# An antibody Fv against 8-oxo-dGTP diphosphatase

The starting design was an antibody Fv modelled across the strands and adjoining helices of 8-oxo-dGTP diphosphatase from Pseudomonadota. All structures and outcomes here were computed, with a prediction rather than an assay deciding each comparison.

Target sequence: MLEKPITTVVAGIVFNARGEVLLSSRPAGKAYAGYWEFAGGKVEQGETLLAALQREFHEELGIDIQHADLWQEKIHAYEHATVHLHFFVVLPTDWSGELKAREGQQWAWQSPQNYTVAPMLPANAALLAEIGEFARQQNFQAA

Starting design: VH: QVQLVQSGAEVKKPGSSVKVSCKASGGTSDNRFLHWVRQAPGQGLEWIGRINLSLGWTNYNQKFKGRATITADKSTSTAYMELSSLRSEDTAVYYCARHEFGYGTNKTYWGQGTLVTVSS VL: QIQLTQSPSSLSASVGDRVTITCSASSSVSVIYWYQQKPGKAPKAWIYYTSRLQSGVPSRFSGSGSGTDYTLTISSLQPEDFATYYCQQSDDFPWTFGGGTKVEIK

Here is the predicted structure of the unmutated complex.
């Protein structure tokens, strides 16, 4: 049988100077509309993972990422495709700009120890405890 | 394309510690994780943990938490795995491994292995 | 943690035989990786994402499965296929491997 196509996806765990993490909701008209997630999107052909992350955050939220580090990957096999999801950490000094909801989504800063947005996409929700532990290790200052 | 070169074999007494090195070079992926896996004689593979060479962030198999310490020298792309309070059952070949992925690449590369022998 | 059970643990077969190795996960996983290991050598990446052959792997090898049940098949066993084969999951930490299947040529 033919091999399933692979969809390469990036997502950003973006921290601010207060140690909060950025979440955005999926806009109306999309699958899982209203669910909260770490923002990102599909990697285009010929594009590096970092370039895709930079492009998606600029297009969706109006901020510019200068640097990011791969933090976690997840693989999910659907009947017709395999999704290879890459989560990047973006430290407070590694991005700039003012957040703008360019695609009709909502966005919110959240404590990595206590999330209040709901519902969250299950794949993202599974990472929350690890993100909290990572945040504690980074010694972010609370505002 | 990815090369992983490990330090040489070690013979250790019970109760001591061992530190194995793994130098990574090459590759095209943004993946910075280096994994440690061991294999006792005649046995299967066992994951110890990983480190992000850029961030220094680690994850451990709970079985080894408290005895294994994984560190990195970011400037040389070298990871280290130290195992303390050695016992005879820690005798194994210790491997480092890296999953290279991206457009046109999806492969796990392994170091050559480091034999650690624990005997009295 | 997710346990992987391989079957059989060893087998002897003749050149030209069809060989099937199974890997059963204690809970559903997205994909399985397969490694080939020859005595005294590091494991080699063999099959990724359940069914995709690494470069240089002969087409007599195939992988299939979903959920908890996965297989590696060699359609016509060759002398160079003598090795131990391991399955591996990375859905959840810790990474876990199957116990291995040693394939011996009669």
């Amino acid at each position: 049988m033919l091999e399933k196509p692979i969809t390469t996806v990036v997502a950003g765990i973006v921290f601010n100077a207060r140690g909060e993490v950025l979440l955005s909701s999926r806009p109306a008209g999309k699958a899982y509309a209203g669910y909260w997630e770490f923002a990102g999107g599909k990697v285009e052909q010929g594009e590096t993972l970092l370039a895709a992350l930079q492009r998606e955050f600029h297009e969706e939220l109006g901020i510019d990422i200068q640097h990011a580090d791969l933090w976690q990957e997840k693989i999910h096999a659907y009947e017709h495709a395999t999704v290879h999801l890459h989560f990047f950490v973006v430290l407070p000094t590694d991005w700039s700009g003012e957040l703008k909801a360019r695609e009709g989504q909502q966005w919110a800063w959240q404590s990595p120890q206590n999330y209040t947005v709901a519902p969250m996409l299950p794949a993202n929700a599974a990472l929350l405890a690890e993100i909290g532990e990572f945040a504690r290790q980074q010694n972010f200052q609370a505002a | 394309q990815v090369q992983l070169v490990q330090s040489g074999a070690e013979v250790k007494k019970p109760g001591s510690s061992v530190k194995v090195s793994c130098k990574a070079s090459g590759g095209t992926s943004d993946n910075r994780f280096l994994h440690w896996v061991r294999q006792a004689p005649g046995q299967g593979l066992e994951w110890i943990g990983r480190i992000n060479l850029s961030l220094g962030w680690t994850n451990y198999n709970q079985k080894f938490k408290g005895r294994a310490t994984i560190t990195a020298d970011k400037s040389t792309s070298t990871a280290y795995m130290e195992l303390s309070s050695l016992r005879s059952e820690d005798t194994a070949v210790y491997y480092c491994a890296r999953h290279e992925f991206g457009y046109g690449t999806n492969k796990t590369y392994w170091g050559q292995g480091t034999l650690v022998t624990v005997s009295s | 943690q997710i346990q992987l059970t391989q079957s059989p643990s060893s087998l002897s077969a003749s050149v030209g035989d069809r060989v099937t190795i199974t890997c059963s996960a204690s809970s559903s996983v997205s994909v399985i990786y397969w490694y080939q290991q020859k005595p005294g050598k590091a494991p080699k990446a063999w099959i990724y994402y359940t069914s995709r052959l690494q470069s240089g792997v002969p087409s007599r090898f195939s992988g299939s499965g979903s959920g908890t049940d996965y297989t590696l098949t060699i359609s016509s066993l060759q002398p160079e296929d003598f090795a131990t084969y391991y399955c591996q999951q990375s859905d959840d930490f810790p990474w876990t491997f199957g116990g291995g299947t040693k394939v011996e040529i009669k």

Binder residues carry H: (heavy chain) or L: (light chain), and target residues have no prefix. Numbering is sequential along each chain.

Heavy-chain loops CDR-H1 and CDR-H2 lay along the strand from Asp69 to Gln72, with H:Leu55 and H:Trp57 reaching Phe134 on a helix. In CDR-H3, H:Phe101 rested against Leu70, Glu73, His84 and His86. The light chain gathered around Ile75 and extended to Glu3, Ile6 and His84. Each round was built on and compared with the parent sequence, the best design up to that point.

## Round 1: H:Trp57Phe and L:Ser30Asn

In silico, H:Trp57Phe with L:Ser30Asn left affinity about the same, and neither was kept. The smaller CDR-H2 ring still met Trp71 and Phe134 and added Glu133 and Gln137. In CDR-L1, asparagine preserved serine's hydrogen bond to the Ile75 backbone and also bonded to the Ala77 backbone. The substitutions may have been individually neutral or may have offset each other.

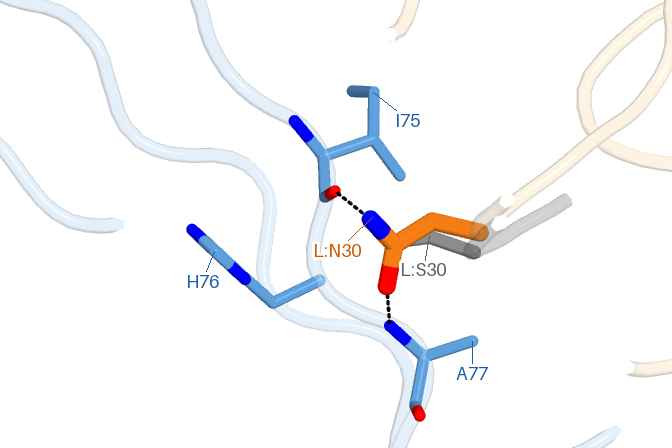
L:Ser30Asn is shown with the old side chain in gray, the new one in orange, and target Ile75, His76 and Ala77 in blue. Here and below, any dashes link polar atoms that lie close in one sampled model; the description keeps to bonds found in a majority of the models.

## Round 2: H:Phe33Thr and H:Phe101Leu

In terms of predicted binding, H:Phe33Thr with H:Phe101Leu was neither a gain nor a loss, so the parent sequence stood. Threonine gave up the CDR-H1 contact with Trp71, while leucine held Leu70 and Glu73 but no longer reached His84 or His86. New contacts from H:Asn52 and H:Leu55 to Trp71 may have compensated for the missing rings.

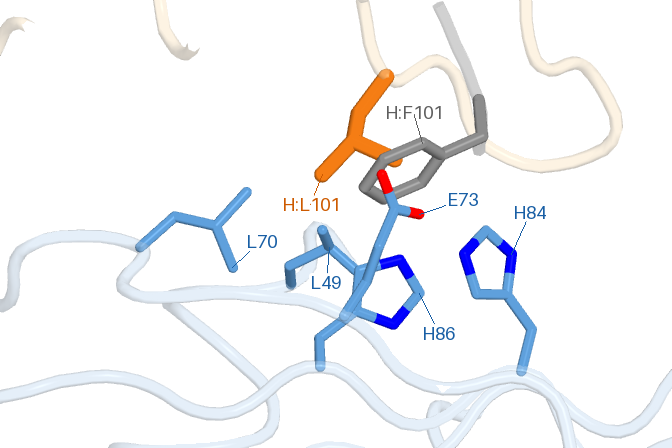
H:Phe101Leu is shown with target Leu49, Leu70, Glu73, His84 and His86.

## Round 3: H:Gly102Glu

Bearing H:Gly102Glu, the binder was predicted to bind more strongly, and this variant became the parent sequence. Neither residue at this CDR-H3 position made a lasting target contact, although H:Trp57 gained packing against Gln137. Replacing a flexible glycine may have steadied the loop, but the contacts offered no direct explanation.

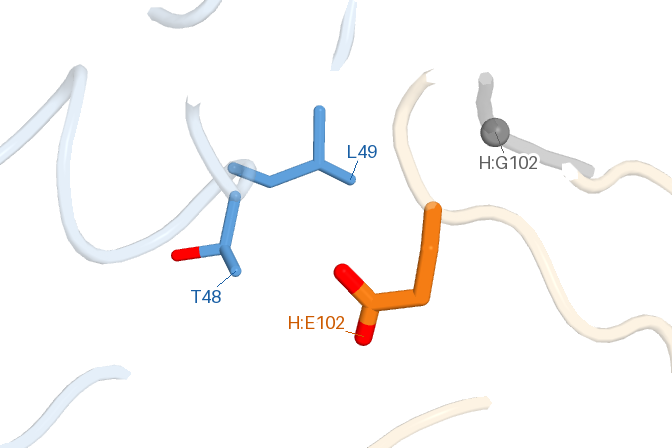
H:Gly102Glu is shown with target Thr48 and Leu49.

## Round 4: H:Phe33Arg and H:Glu102Asp

Owing to H:Phe33Arg and H:Glu102Asp together, the modelled complex weakened greatly, and both were dropped. Arginine traded phenylalanine's packing against Leu70 and Trp71 for a salt bridge to Glu73, and H:Arg50 lost its hydrogen bond to Gln72. Aspartate, like the glutamate before it, had no stable target partner. A positive charge beside a hydrophobic patch may have disturbed the interface, though the arginine was never tested alone.

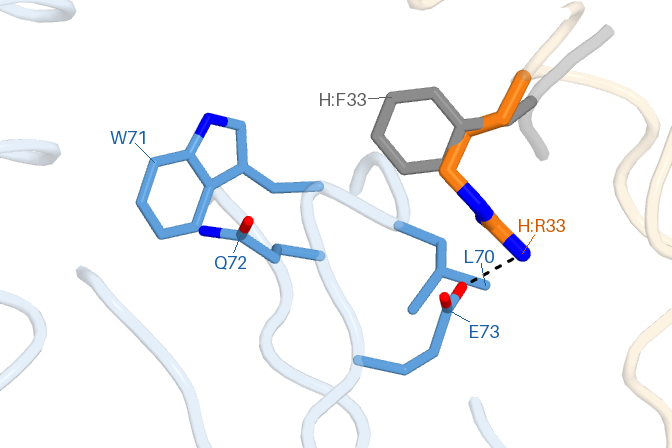
H:Phe33Arg is shown with target Leu70, Trp71, Gln72 and Glu73.

## Round 5: H:Trp57Phe

In silico, H:Trp57Phe alone lowered affinity and was not kept. In this parent sequence, tryptophan spanned Trp71 and the helix residues Glu130, Glu133, Phe134 and Gln137. Phenylalanine reached only Phe134 and Gln137, suggesting that the larger indole bridged strand and helix better. In round 1, the accompanying substitution or the different parent sequence may have hidden this cost.

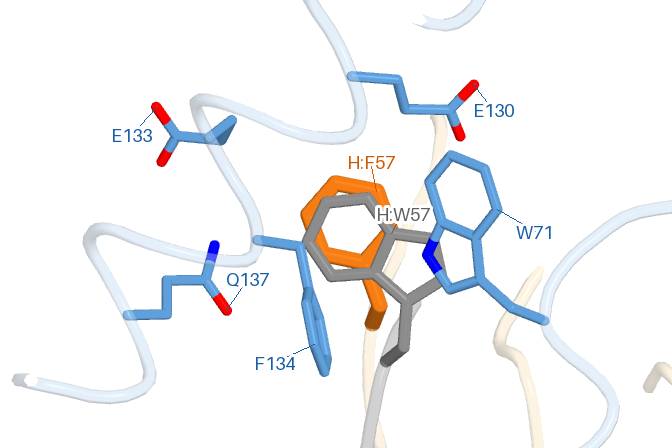
H:Trp57Phe is shown with target Trp71, Glu130, Glu133, Phe134 and Gln137.

## Round 6: H:Asn106Val

In terms of computed binding, H:Asn106Val improved on the parent sequence and was carried forward. Asparagine had made no steady contact, and valine only grazed His84. Elsewhere, H:Arg50 gained a salt bridge to Glu73, H:Phe33 met Glu73 and H:Leu55 met Val89, while L:Ser30 lost its bond to the Ile75 backbone. The benefit was probably indirect, perhaps because the branched, nonpolar valine changed how CDR-H3 sat.

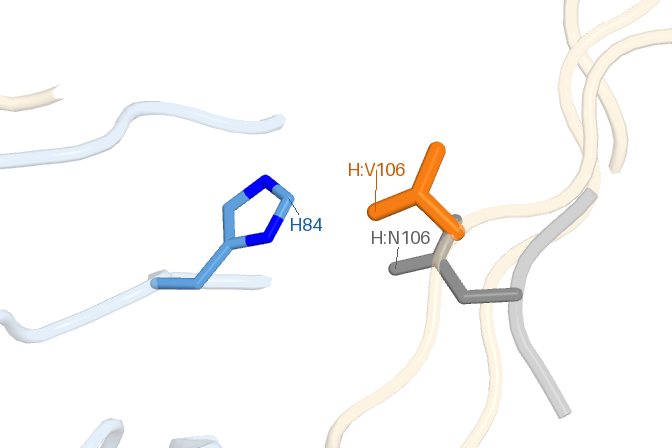
H:Asn106Val is shown with target His84.

## Round 7: H:Arg50Thr

With H:Arg50Thr, the binder was expected to bind far less strongly, so arginine stayed. This CDR-H2 residue had supplied a hydrogen bond to Gln72 and a salt bridge to Glu73, and threonine made neither. H:Trp57 also lost its hold on Glu130. A short, neutral side chain apparently lacked the reach and charge suited to this polar part of the strand.

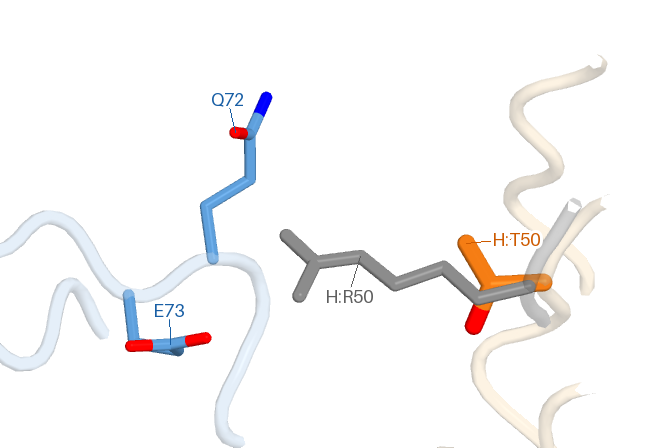
H:Arg50Thr is shown with target Gln72 and Glu73.

## Round 8: H:Ser29His and H:His99Arg

Owing to H:Ser29His and H:His99Arg, the predicted complex strengthened, and both entered the parent sequence. The new CDR-H1 histidine brushed His67 and Asp69, where serine had had no steady partner. Position H:99 made no lasting target contact before or after. Further along CDR-H3, H:Glu102 now met Thr48 and hydrogen-bonded to the Leu49 backbone, and H:Tyr103 reached Gly46. This closer fit may have outweighed the loss of the salt bridge from H:Arg50 to Glu73, but neither substitution could be credited alone.

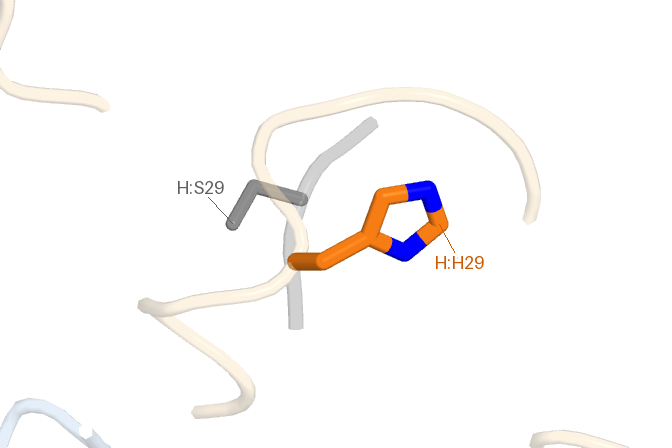
H:Ser29His is shown with no target residue close enough to be drawn.

## Round 9: L:Tyr49Asn

In silico, L:Tyr49Asn lowered affinity sharply and was discarded. The CDR-L2 tyrosine had lain against Ile6, Ile75 and His84 while hydrogen-bonding to His84. Asparagine retained a bond to His84 but lost the packing, which suggested that a polar contact could not stand in for a ring covering these isoleucines.

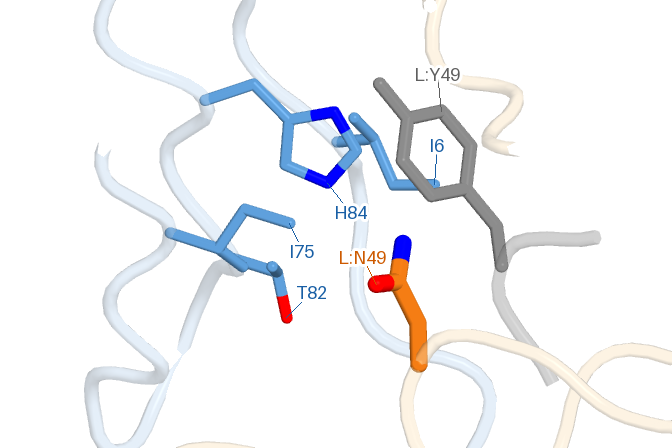
L:Tyr49Asn is shown with target Ile6, Ile75, Thr82 and His84.

## Round 10: H:Trp57Leu

For predicted binding, H:Trp57Leu was a step backward from the parent sequence, and tryptophan remained. Leucine touched only Phe134, giving up Trp71, Glu130, Glu133 and Gln137, and L:Arg52 lost its salt bridge to Glu3. As with phenylalanine in round 5, hydrophobicity seemed insufficient without the breadth of the indole.

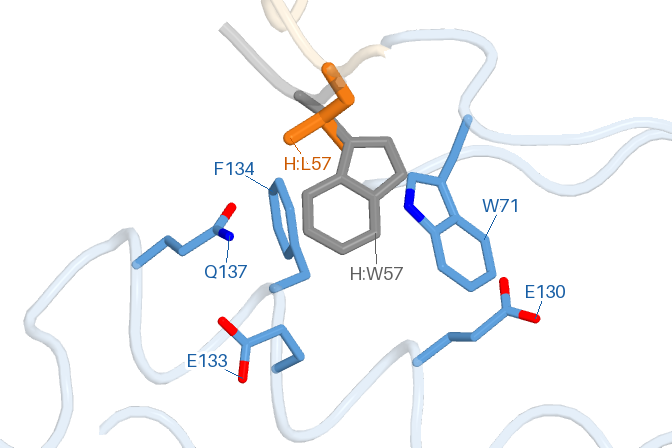
H:Trp57Leu is shown with target Trp71, Glu130, Glu133, Phe134 and Gln137.

## Round 11: L:Tyr49Phe

Bearing L:Tyr49Phe, the binder was predicted to bind much less strongly, and the parent sequence was retained. The ring still covered Ile6, Ile75 and His84, but without a hydroxyl it could not hydrogen-bond to His84. H:Glu102 also came away from Thr48 and Leu49. Read with round 9, this implied that the site needed both tyrosine's ring and its hydroxyl.

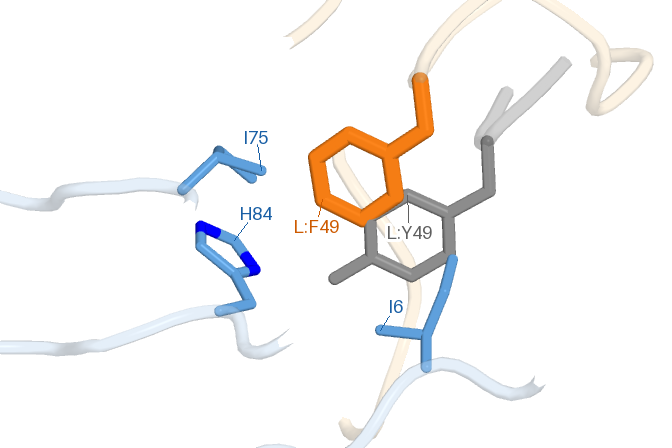
L:Tyr49Phe is shown with target Ile6, Ile75 and His84.

## Round 12: H:Glu102Leu

With H:Glu102Leu, the modelled complex stayed about as strong as before, and glutamate was kept. Leucine only skimmed Thr48 and lost the hydrogen bond to the Leu49 backbone. H:Asp30 bonded to that backbone instead and joined H:Phe101 in packing against Leu49, which may have made up the difference. A negative charge at H:102 therefore seemed dispensable.

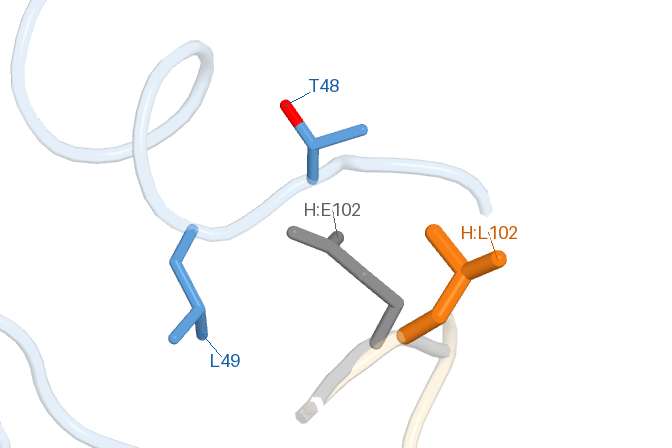
H:Glu102Leu is shown with target Thr48 and Leu49.

## Round 13: H:Arg32Tyr and H:Leu55Tyr

In silico, H:Arg32Tyr with H:Leu55Tyr did not appreciably alter affinity, and neither was adopted. Position H:32 exchanged a glancing contact with Asp69 for a similar one with Leu70. H:Tyr55 kept leucine's packing against Asp69 and Phe134, added Trp71 and Val89, and hydrogen-bonded to the Val89 backbone, though its backbone bond to Gln138 disappeared. CDR-H3 meanwhile lost contacts with Gly46, Thr48 and Leu49, possibly cancelling the gains.

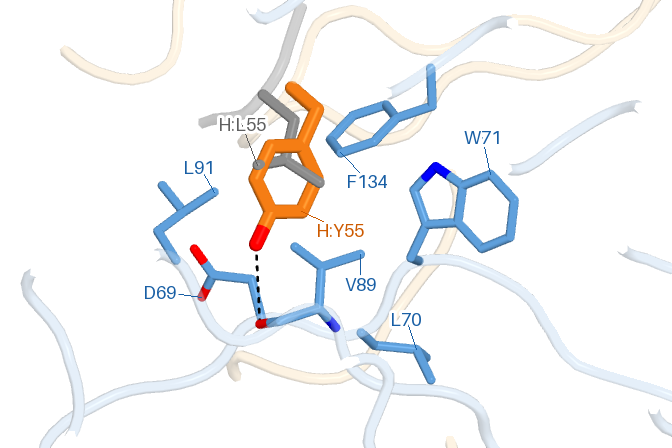
H:Leu55Tyr is shown with target Asp69, Leu70, Trp71, Val89, Leu91 and Phe134.

## Round 14: H:Asn52Met

In terms of computed binding, H:Asn52Met fell behind the parent sequence and was set aside. Methionine lay against Asp69 and Trp71 but lost asparagine's hydrogen bond to the Leu70 backbone. H:Leu55 parted from Asp69, and H:Glu102 from Thr48 and Leu49, although H:Tyr103 gained contacts from Val43 to Gln45. The accessible strand backbone probably suited a compact amide better than a longer nonpolar chain.

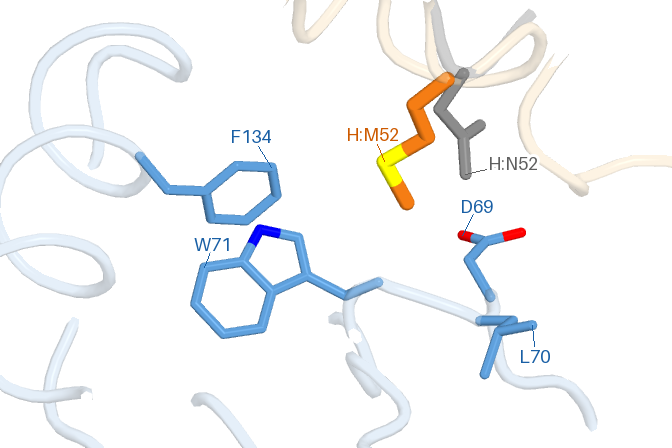
H:Asn52Met is shown with target Asp69, Leu70, Trp71 and Phe134.

## The design with H:Ser29His, H:His99Arg, H:Gly102Glu and H:Asn106Val

The best variant overall was the parent sequence from round 8, which was predicted to bind far better than the starting design and had a confidently modelled interface.

Final design: VH: QVQLVQSGAEVKKPGSSVKVSCKASGGTHDNRFLHWVRQAPGQGLEWIGRINLSLGWTNYNQKFKGRATITADKSTSTAYMELSSLRSEDTAVYYCARREFEYGTVKTYWGQGTLVTVSS VL: QIQLTQSPSSLSASVGDRVTITCSASSSVSVIYWYQQKPGKAPKAWIYYTSRLQSGVPSRFSGSGSGTDYTLTISSLQPEDFATYYCQQSDDFPWTFGGGTKVEIK

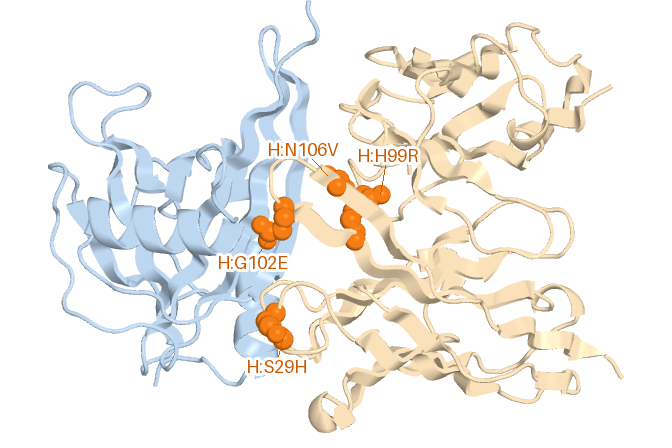
The whole final complex is shown with the target in pale blue, the binder in pale orange and the side chains that differ from the start as orange spheres.

## What the predictions favored

The predictions favored a binder that matched the target's strands with both packing and hydrogen bonds. The clearest preferences were for tyrosine at L:49, covering Ile6 and Ile75 while bonding to His84, and a long, positive arginine at H:50, reaching Gln72. Next came a broad tryptophan at H:57, spanning Trp71 and the Phe134 helix, and a compact asparagine at H:52, bonding to the Leu70 backbone.

Around these anchors, the favored residues appeared to act largely indirectly: valine at H:106, histidine at H:29 paired with arginine at H:99, and glutamate rather than glycine at H:102, where leucine later served about as well. Positions H:32, H:33, H:55, H:101 and L:30 tolerated certain paired substitutions without a predicted gain.

The predictions argued against shrinking H:Arg50 or H:Trp57, removing either the ring or the hydroxyl of L:Tyr49, and replacing H:Asn52 with a nonpolar chain. Arginine at H:33 was also disfavored, at least alongside aspartate at H:102. Added contacts at a substituted position were a poor guide unless the rest of the interface held as well.